Side-chain changes in a minibinder directed at a DUF306 protein

The target was the DUF306 domain-containing protein from Deinococcus.

Target sequence: MPRPALLPLLGVLIWSLPTSSAAPAPDCYAFADWLQSSLHAPLDVTTLRKTGSQGQPRIYVYTQEFRNACVTAPASNFGFVNILVGPDRAVQRILLSGDAGPLRALATSLNPRHLGTVPLGSLRFTFEAVAGQITLTPKQPLAIVDHR

Starting binder sequence: ETDLDFPSDRPVDSVIEFLKRNYSNLFPNSKVEAKKTGSSGGDDEDEAKLRIKATDKDSGEVHIFNFTLRRRR

Folding the sequences together gives this model.
């Protein structure tokens, strides 16, 4: 297993290595693999930004901006992951949004067979993709953990 | 209120459109409205305030989310 101090550097280098001979397909698949390794139960939202609702029942959305490496260099890519959490602290939906081309490439990498249900990490999700958006709905109970 | 960063070369309005679309899918039975409630940084809009309001079409239940969007250097 790589040393903990090297993981952040490898993550940054992997994301920035679109200059590595314009091989966007490998960068895209590496990002999809990284995303899948992050999806496990309980879902750790500690590093995500939390937005509370003023409505009832109380719900929360956990949000993080990210760069989607499924673009050809030198194009910059931008997106959000959003996680809707209900009052029982269970994940209701996970949404990835961004530019349509890069996000379509990510959707193909995550679900090349265009199945309605896909395994991602240790979990299974209903998978829906439209231009600029991927929607994941857990097929099993999925609690969050927030260590803050 | 949530602080989010966005790329320096992207118009803030396109970031708002991405968020509005995402929230429309988070709340598929709601009317979702997104409104820029303030901005600064002149024509470049280095910072913008965004309010997203989701109103359930059946119950009328309202969820309001507030953001500060900051342009990444």
């Amino acid at each position: 297993m790589p040393r903990p101090a090297l993981l952040p550097l490898l993550g940054v280098l992997i994301w920035s290595l679109p200059t590595s001979s314009a091989a966007p397909a490998p960068d895209c698949y590496a990002f999809a693999d990284w995303l899948q390794s992050s999806l496990h139960a309980p879902l750790d939202v500690t590093t995500l930004r939390k937005t509370g609702s003023q409505g009832q029942p109380r719900i929360y959305v956990y949000t993080q901006e990210f760069r989607n490496a499924c673009v050809t260099a030198p194009a910059s890519n931008f997106g959000f992951v959003n996680i809707l959490v209900g009052p029982d602290r269970a994940v209701q939906r996970i949404l990835l949004s961004g530019d349509a081309g890069p996000l379509r490439a990510l959707a193909t990498s995550l679900n090349p067979r265009h199945l309605g249900t896909v395994p991602l990490g240790s979990l299974r999700f209903t998978f829906e993709a439209v231009a600029g958006q991927i929607t994941l709905t857990p097929k099993q109970p999925l609690a969050i953990v927030d260590h803050r | 209120e949530t602080d989010l960063d966005f790329p320096s070369d992207r118009p803030v309005d396109s970031v708002i459109e991405f968020l509005k679309r995402n929230y429309s899918n988070l709340f598929p039975n709601s009317k979702v409205e997104a409104k820029k409630t303030g901005s600064s940084g002149g024509d470049d809009e280095d910072e913008a305030k965004l309010r997203i309001k989701a109103t359930d079409k059946d119950s009328g239940e309202v969820h309001i989310f507030n953001f500060t969007l900051r342009r990444r250097r």

All structures and outcomes described here are computed predictions, and none was measured experimentally.

Mutant 1 changed the starting binder, the initial template, from F to Y at position 27 and F to L at position 65, and predicted affinity fell sharply. Binder F27, in a loop, had rested on target I59 and L84, while F65, on strand 4, had covered target T51, G52, S53, I59 and V61. The mutant could not be placed reliably on the target, leaving the two changes unresolved.

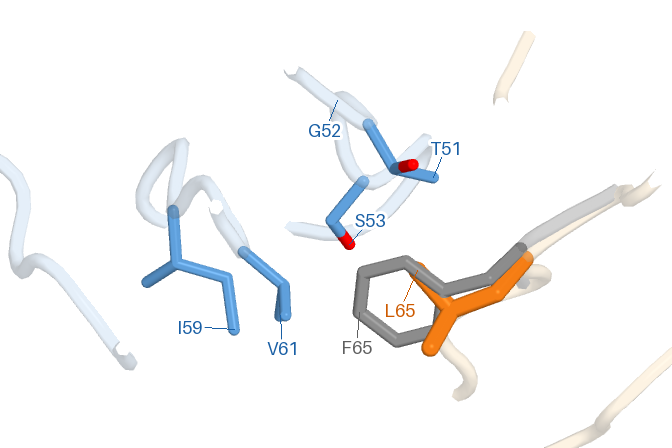
F to L at position 65, overlaid on the template's pose near target T51, G52, S53, I59 and V61, with the old side chain gray, the new one orange and target residues blue. The close-ups each come from a single predicted structure, whose polar contacts are dashed; the text goes by what most predictions agree on, which may be fewer bonds.

With R to H at position 21, modelled binding in mutant 2 came out about equal to the template. This helix residue had lain against target Q133, which histidine only grazed, suggesting that the contact mattered little. The template was kept.

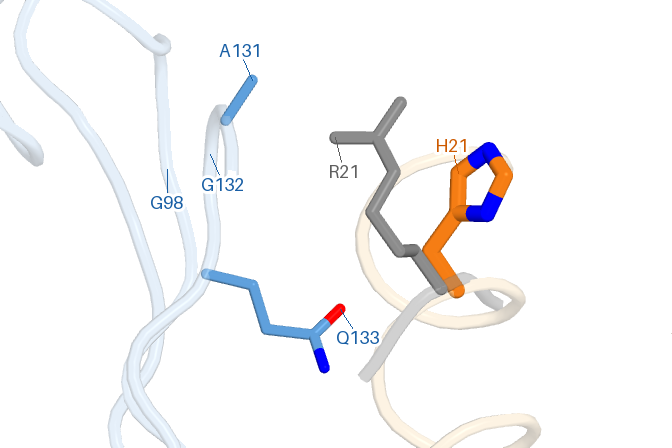
R to H at position 21, near target A131, G132 and Q133.

With R to V at position 21 and E to D at position 61, engagement in mutant 3 was predicted to be preserved. The shorter side chains largely withdrew from target Q133 and Q56, respectively, while binder F18 gained contact with target S97. Both original contacts appeared dispensable, but neither change was adopted.

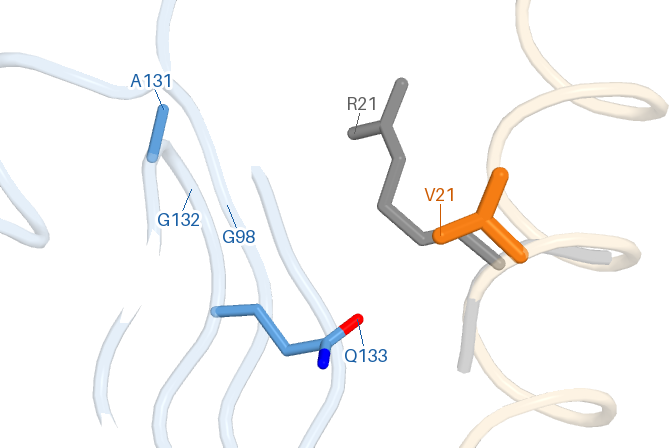
R to V at position 21, near target A131, G132 and Q133.

Mutant 4, with Y to E at position 23 and N to D at position 66, lost much of its predicted affinity. Binder Y23 had leaned from the helix onto target V61, whereas N66 had scarcely reached target T51 and Q54. No dependable pose emerged. Removing a ring from a nonpolar contact was a plausible cause, although the second change could have contributed.

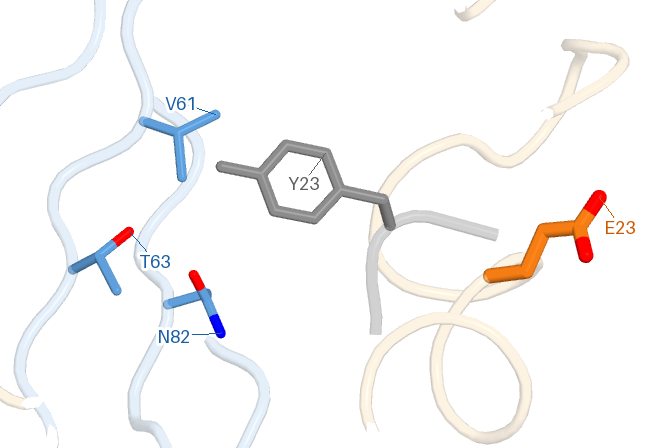
Y to E at position 23, overlaid on the template's pose near target V61, T63 and N82.

In mutant 5, the computed effect of F to Y at position 27 alone was strongly unfavorable, and the binding mode became uncertain. Tyrosine adds only a hydroxyl, which was probably hard to accommodate against nonpolar target I59 and L84. This change was enough to account for mutant 1, which therefore said little about position 65.

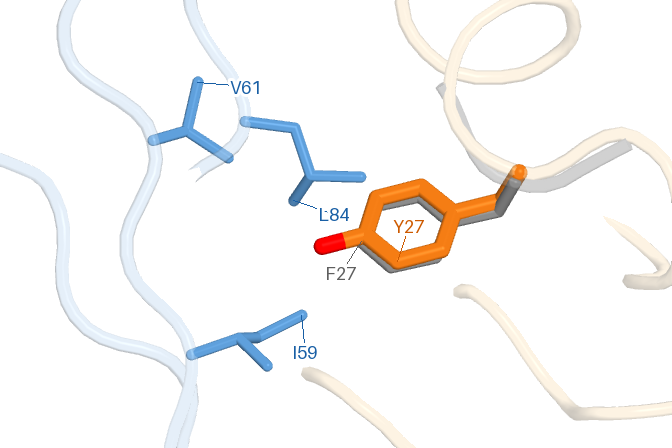
F to Y at position 27, overlaid on the template's pose near target I59, V61 and L84.

With I replacing Y at position 23 in mutant 6, predicted affinity dropped steeply, again without a credible pose. Isoleucine is hydrophobic but shorter and branched, so the site at target V61 seemed to need the reach or flat shape of the ring.

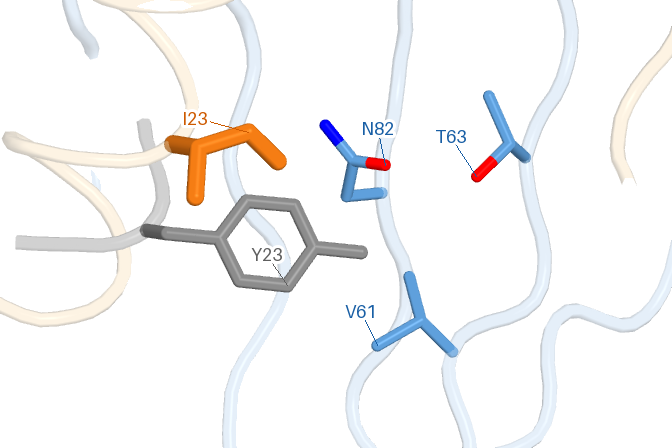
Y to I at position 23, near target V61, T63 and N82.

With R to E at position 72, modelled binding in mutant 7 came out stronger than for the template. The arginine, in the binder's terminal loop, had sat close to the like charge of target R67. Glutamate formed a salt bridge with that residue, presumably turning repulsion into attraction. This mutant became the template.

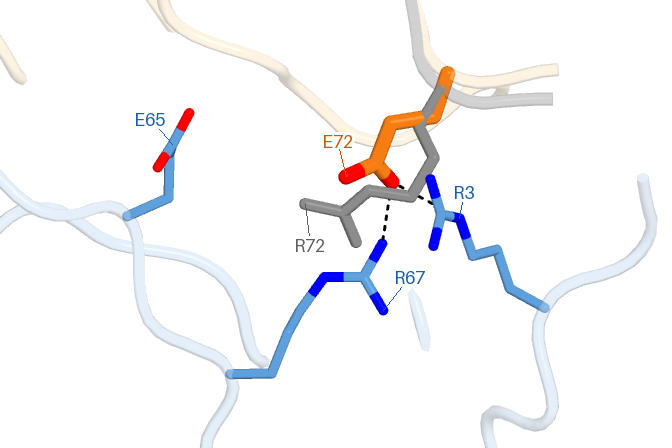
R to E at position 72, near target R3, E65 and R67.

Mutant 8 took on L to Q at position 26 and F to L at position 65, and its engagement was predicted to be severely impaired. Binder L26, on the helix, had nestled among target V61, N82, L84 and L95. A polar amide in that mostly nonpolar site, or a smaller side chain over target T51 to S53, could explain why no reliable pose was found.

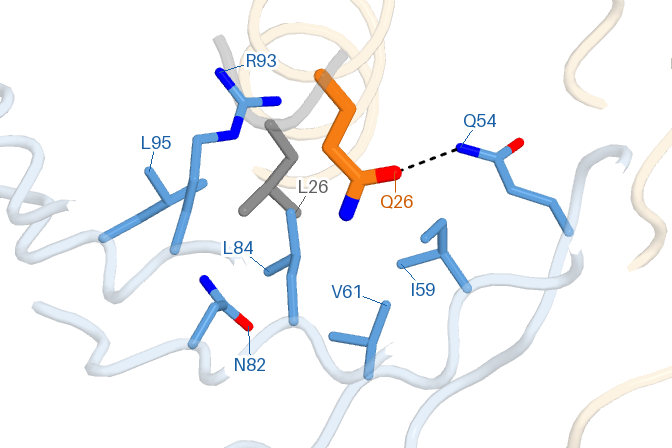
L to Q at position 26, near target V61, N82, L84 and L95.

Mutant 9, with R to K at position 21 and E back to R at position 72, lost predicted affinity. Lysine maintained the contact with target Q133, but R72 again faced target R67 in place of the salt bridge. The reversion was the likely cause, as it undid the gain of mutant 7.

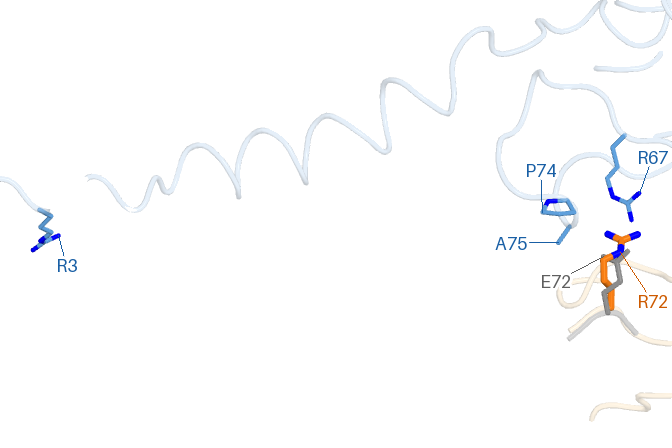
E to R at position 72, near target R3, R67 and A75.

In mutant 10, the modelled effect of Y to Q at position 23 was highly unfavorable, and the binder's placement was unresolved. Acidic, aliphatic and neutral polar replacements had now all accompanied large losses, which pointed to the tyrosine's packing on target V61 as important.

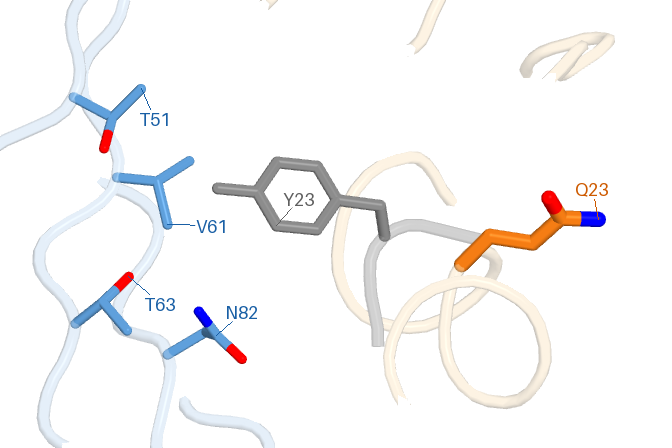
Y to Q at position 23, overlaid on the template's pose near target V61, T63 and N82.

With H to F at position 63 and R to K at position 73, the predicted affinity of mutant 11 stayed about where it was. On strand 4, F63 retained packing on target I59 but gave up histidine's hydrogen bond to target S53, and binder I64 lost its backbone bond to target Q54. New contacts, from binder Y23 and F67 to target T63 and from binder F27 to target V61, may have compensated. Position 73 had no consistent partner in either form. The template was unchanged.

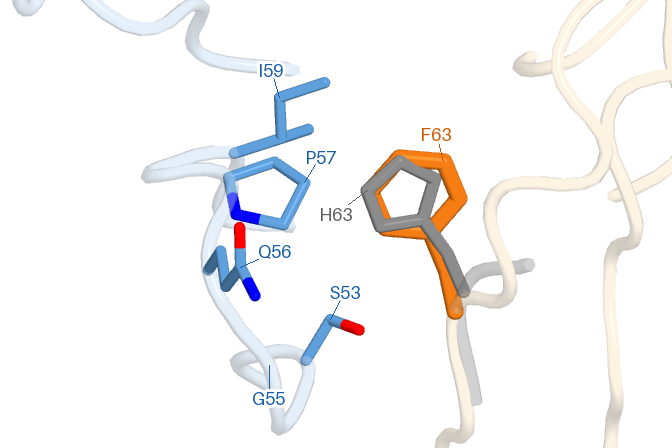
H to F at position 63, near target S53, G55 and I59.

With F to V at position 65 and E to K at position 72, computed binding in mutant 12 came out far weaker than for the template. Valine merely brushed target T51, vacating the broad surface that phenylalanine had covered, and lysine made no lasting contact. Binder T2 and H63 also lost interactions with target T51 and I59, respectively. The decline exceeded that of mutant 9, which also lacked the salt bridge, suggesting a substantial role for the F65 ring.

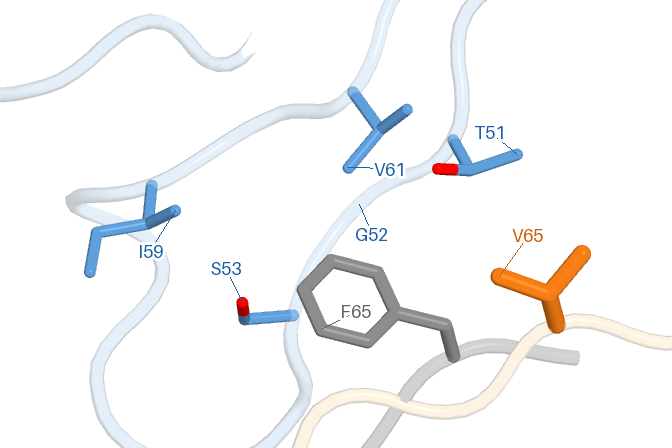
F to V at position 65, near target T51, G52, S53, I59 and V61.

Mutant 13 took on F to R at position 18 and N to T at position 25, both on the helix, and its engagement was predicted to be greatly enhanced. Binder F18 had only packed against target F78, F80, S97 and G98. Arginine still lay along F80 and G98, but added a hydrogen bond to the F78 backbone and a salt bridge with target D99. Binder T25 preserved asparagine's packing on target L95 and hydrogen bond to target Q133. Nearby, binder R21 bonded to the backbone of target A131, and binder L26 reached target R93. Arginine's long stem and charged tip appeared to suit this site, although neither change was tested alone. Both entered the template.

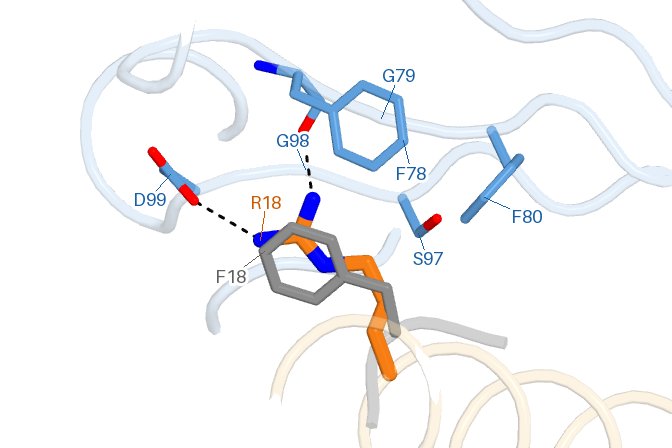
F to R at position 18, near target F78, F80, G98 and D99.

Mutant 14, with L to W at position 26 and E to M at position 72, lost a great deal of predicted affinity. Tryptophan stayed on target V61, N82, L84 and L95 but lost contact with target R93. Binder N22, F27 and P28 lost interactions with target N82, L84 and R93, respectively, as though the bulky ring had displaced its neighbors. Methionine touched target R67 but could form no salt bridge, so both changes may have been costly.

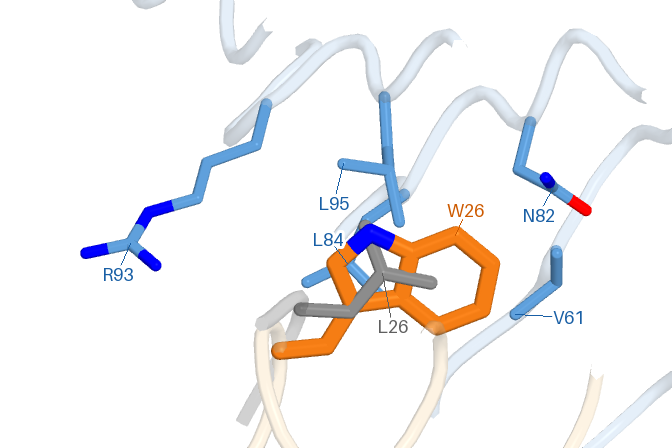
L to W at position 26, near target V61, N82, L84, R93 and L95.

In mutant 15, the computed effect of F to D at position 6 and R to Y at position 10 was markedly unfavorable. On strand 1, aspartate abandoned phenylalanine's contact with target F78. In the following loop, tyrosine lay against target S76, N77 and F78 and bonded to the F78 backbone, but forfeited arginine's salt bridge with target D99 and backbone bond to target A75. Binder T2 and D5 also lost hydrogen bonds to target T51 and E65, respectively, suggesting that the strand had loosened.

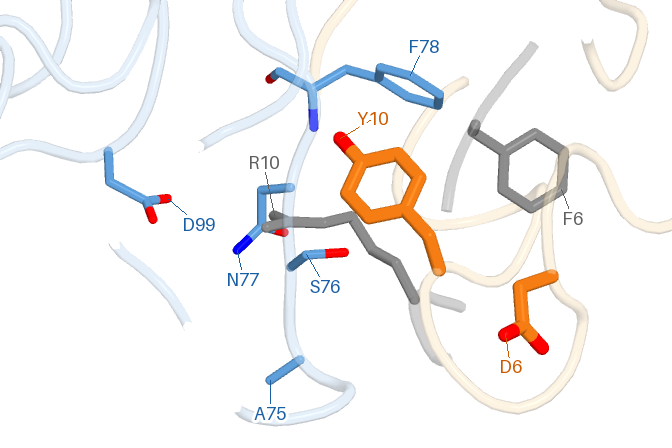
R to Y at position 10 and F to D at position 6, near target A75, S76, F78 and D99.

With D to E at position 3, the predicted affinity of mutant 16 remained essentially level. Both residues made the same backbone hydrogen bond to target R49, an interaction that need not depend on side-chain length. The change was not retained.

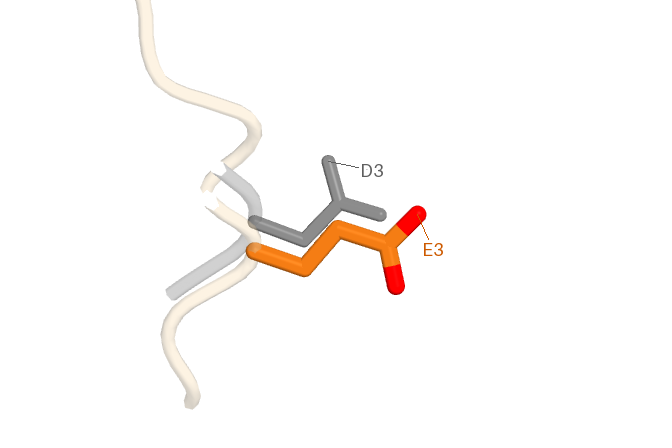
D to E at position 3, with no target residue close enough to be drawn.

The best design overall was mutant 13, carrying F to R at position 18, N to T at position 25 and R to E at position 72. It had a confidently modelled interface and was predicted to bind far better than the starting design.

Final binder sequence: ETDLDFPSDRPVDSVIERLKRNYSTLFPNSKVEAKKTGSSGGDDEDEAKLRIKATDKDSGEVHIFNFTLRRER

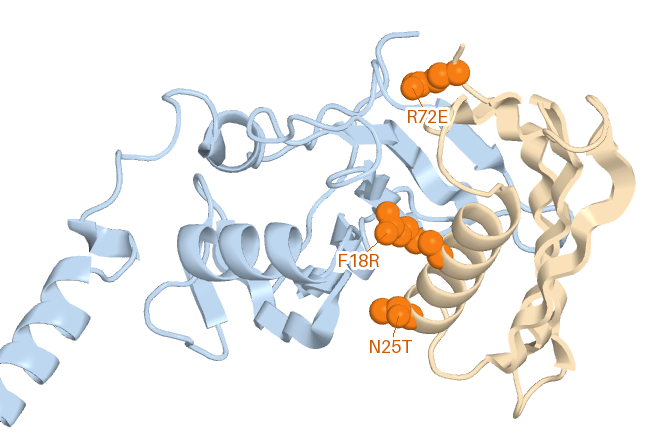
The whole final complex, with the target pale blue, the binder pale orange and side chains that differ from the start shown as orange spheres.

For this target, the predictions favored closely fitted hydrophobic side chains over target I59, V61, L84 and L95, with complementary charges around them. The clearest requirements were binder Y23 on target V61, binder F27 on target I59 and L84, and an acidic residue at position 72 facing target R67. Paired changes further supported leucine at position 26, phenylalanines at 65 and at 6 (the latter on target F78), and arginines at 10 and 18 directed at target D99, with T25 accompanying R18. Positions 3, 21, 61, 63 and 73 tolerated the replacements tried. The predictions argued against a hydroxyl at position 27, a nonaromatic residue at 23 and a positive charge at 72, and less directly against shrinking F65 or making position 26 polar or bulky.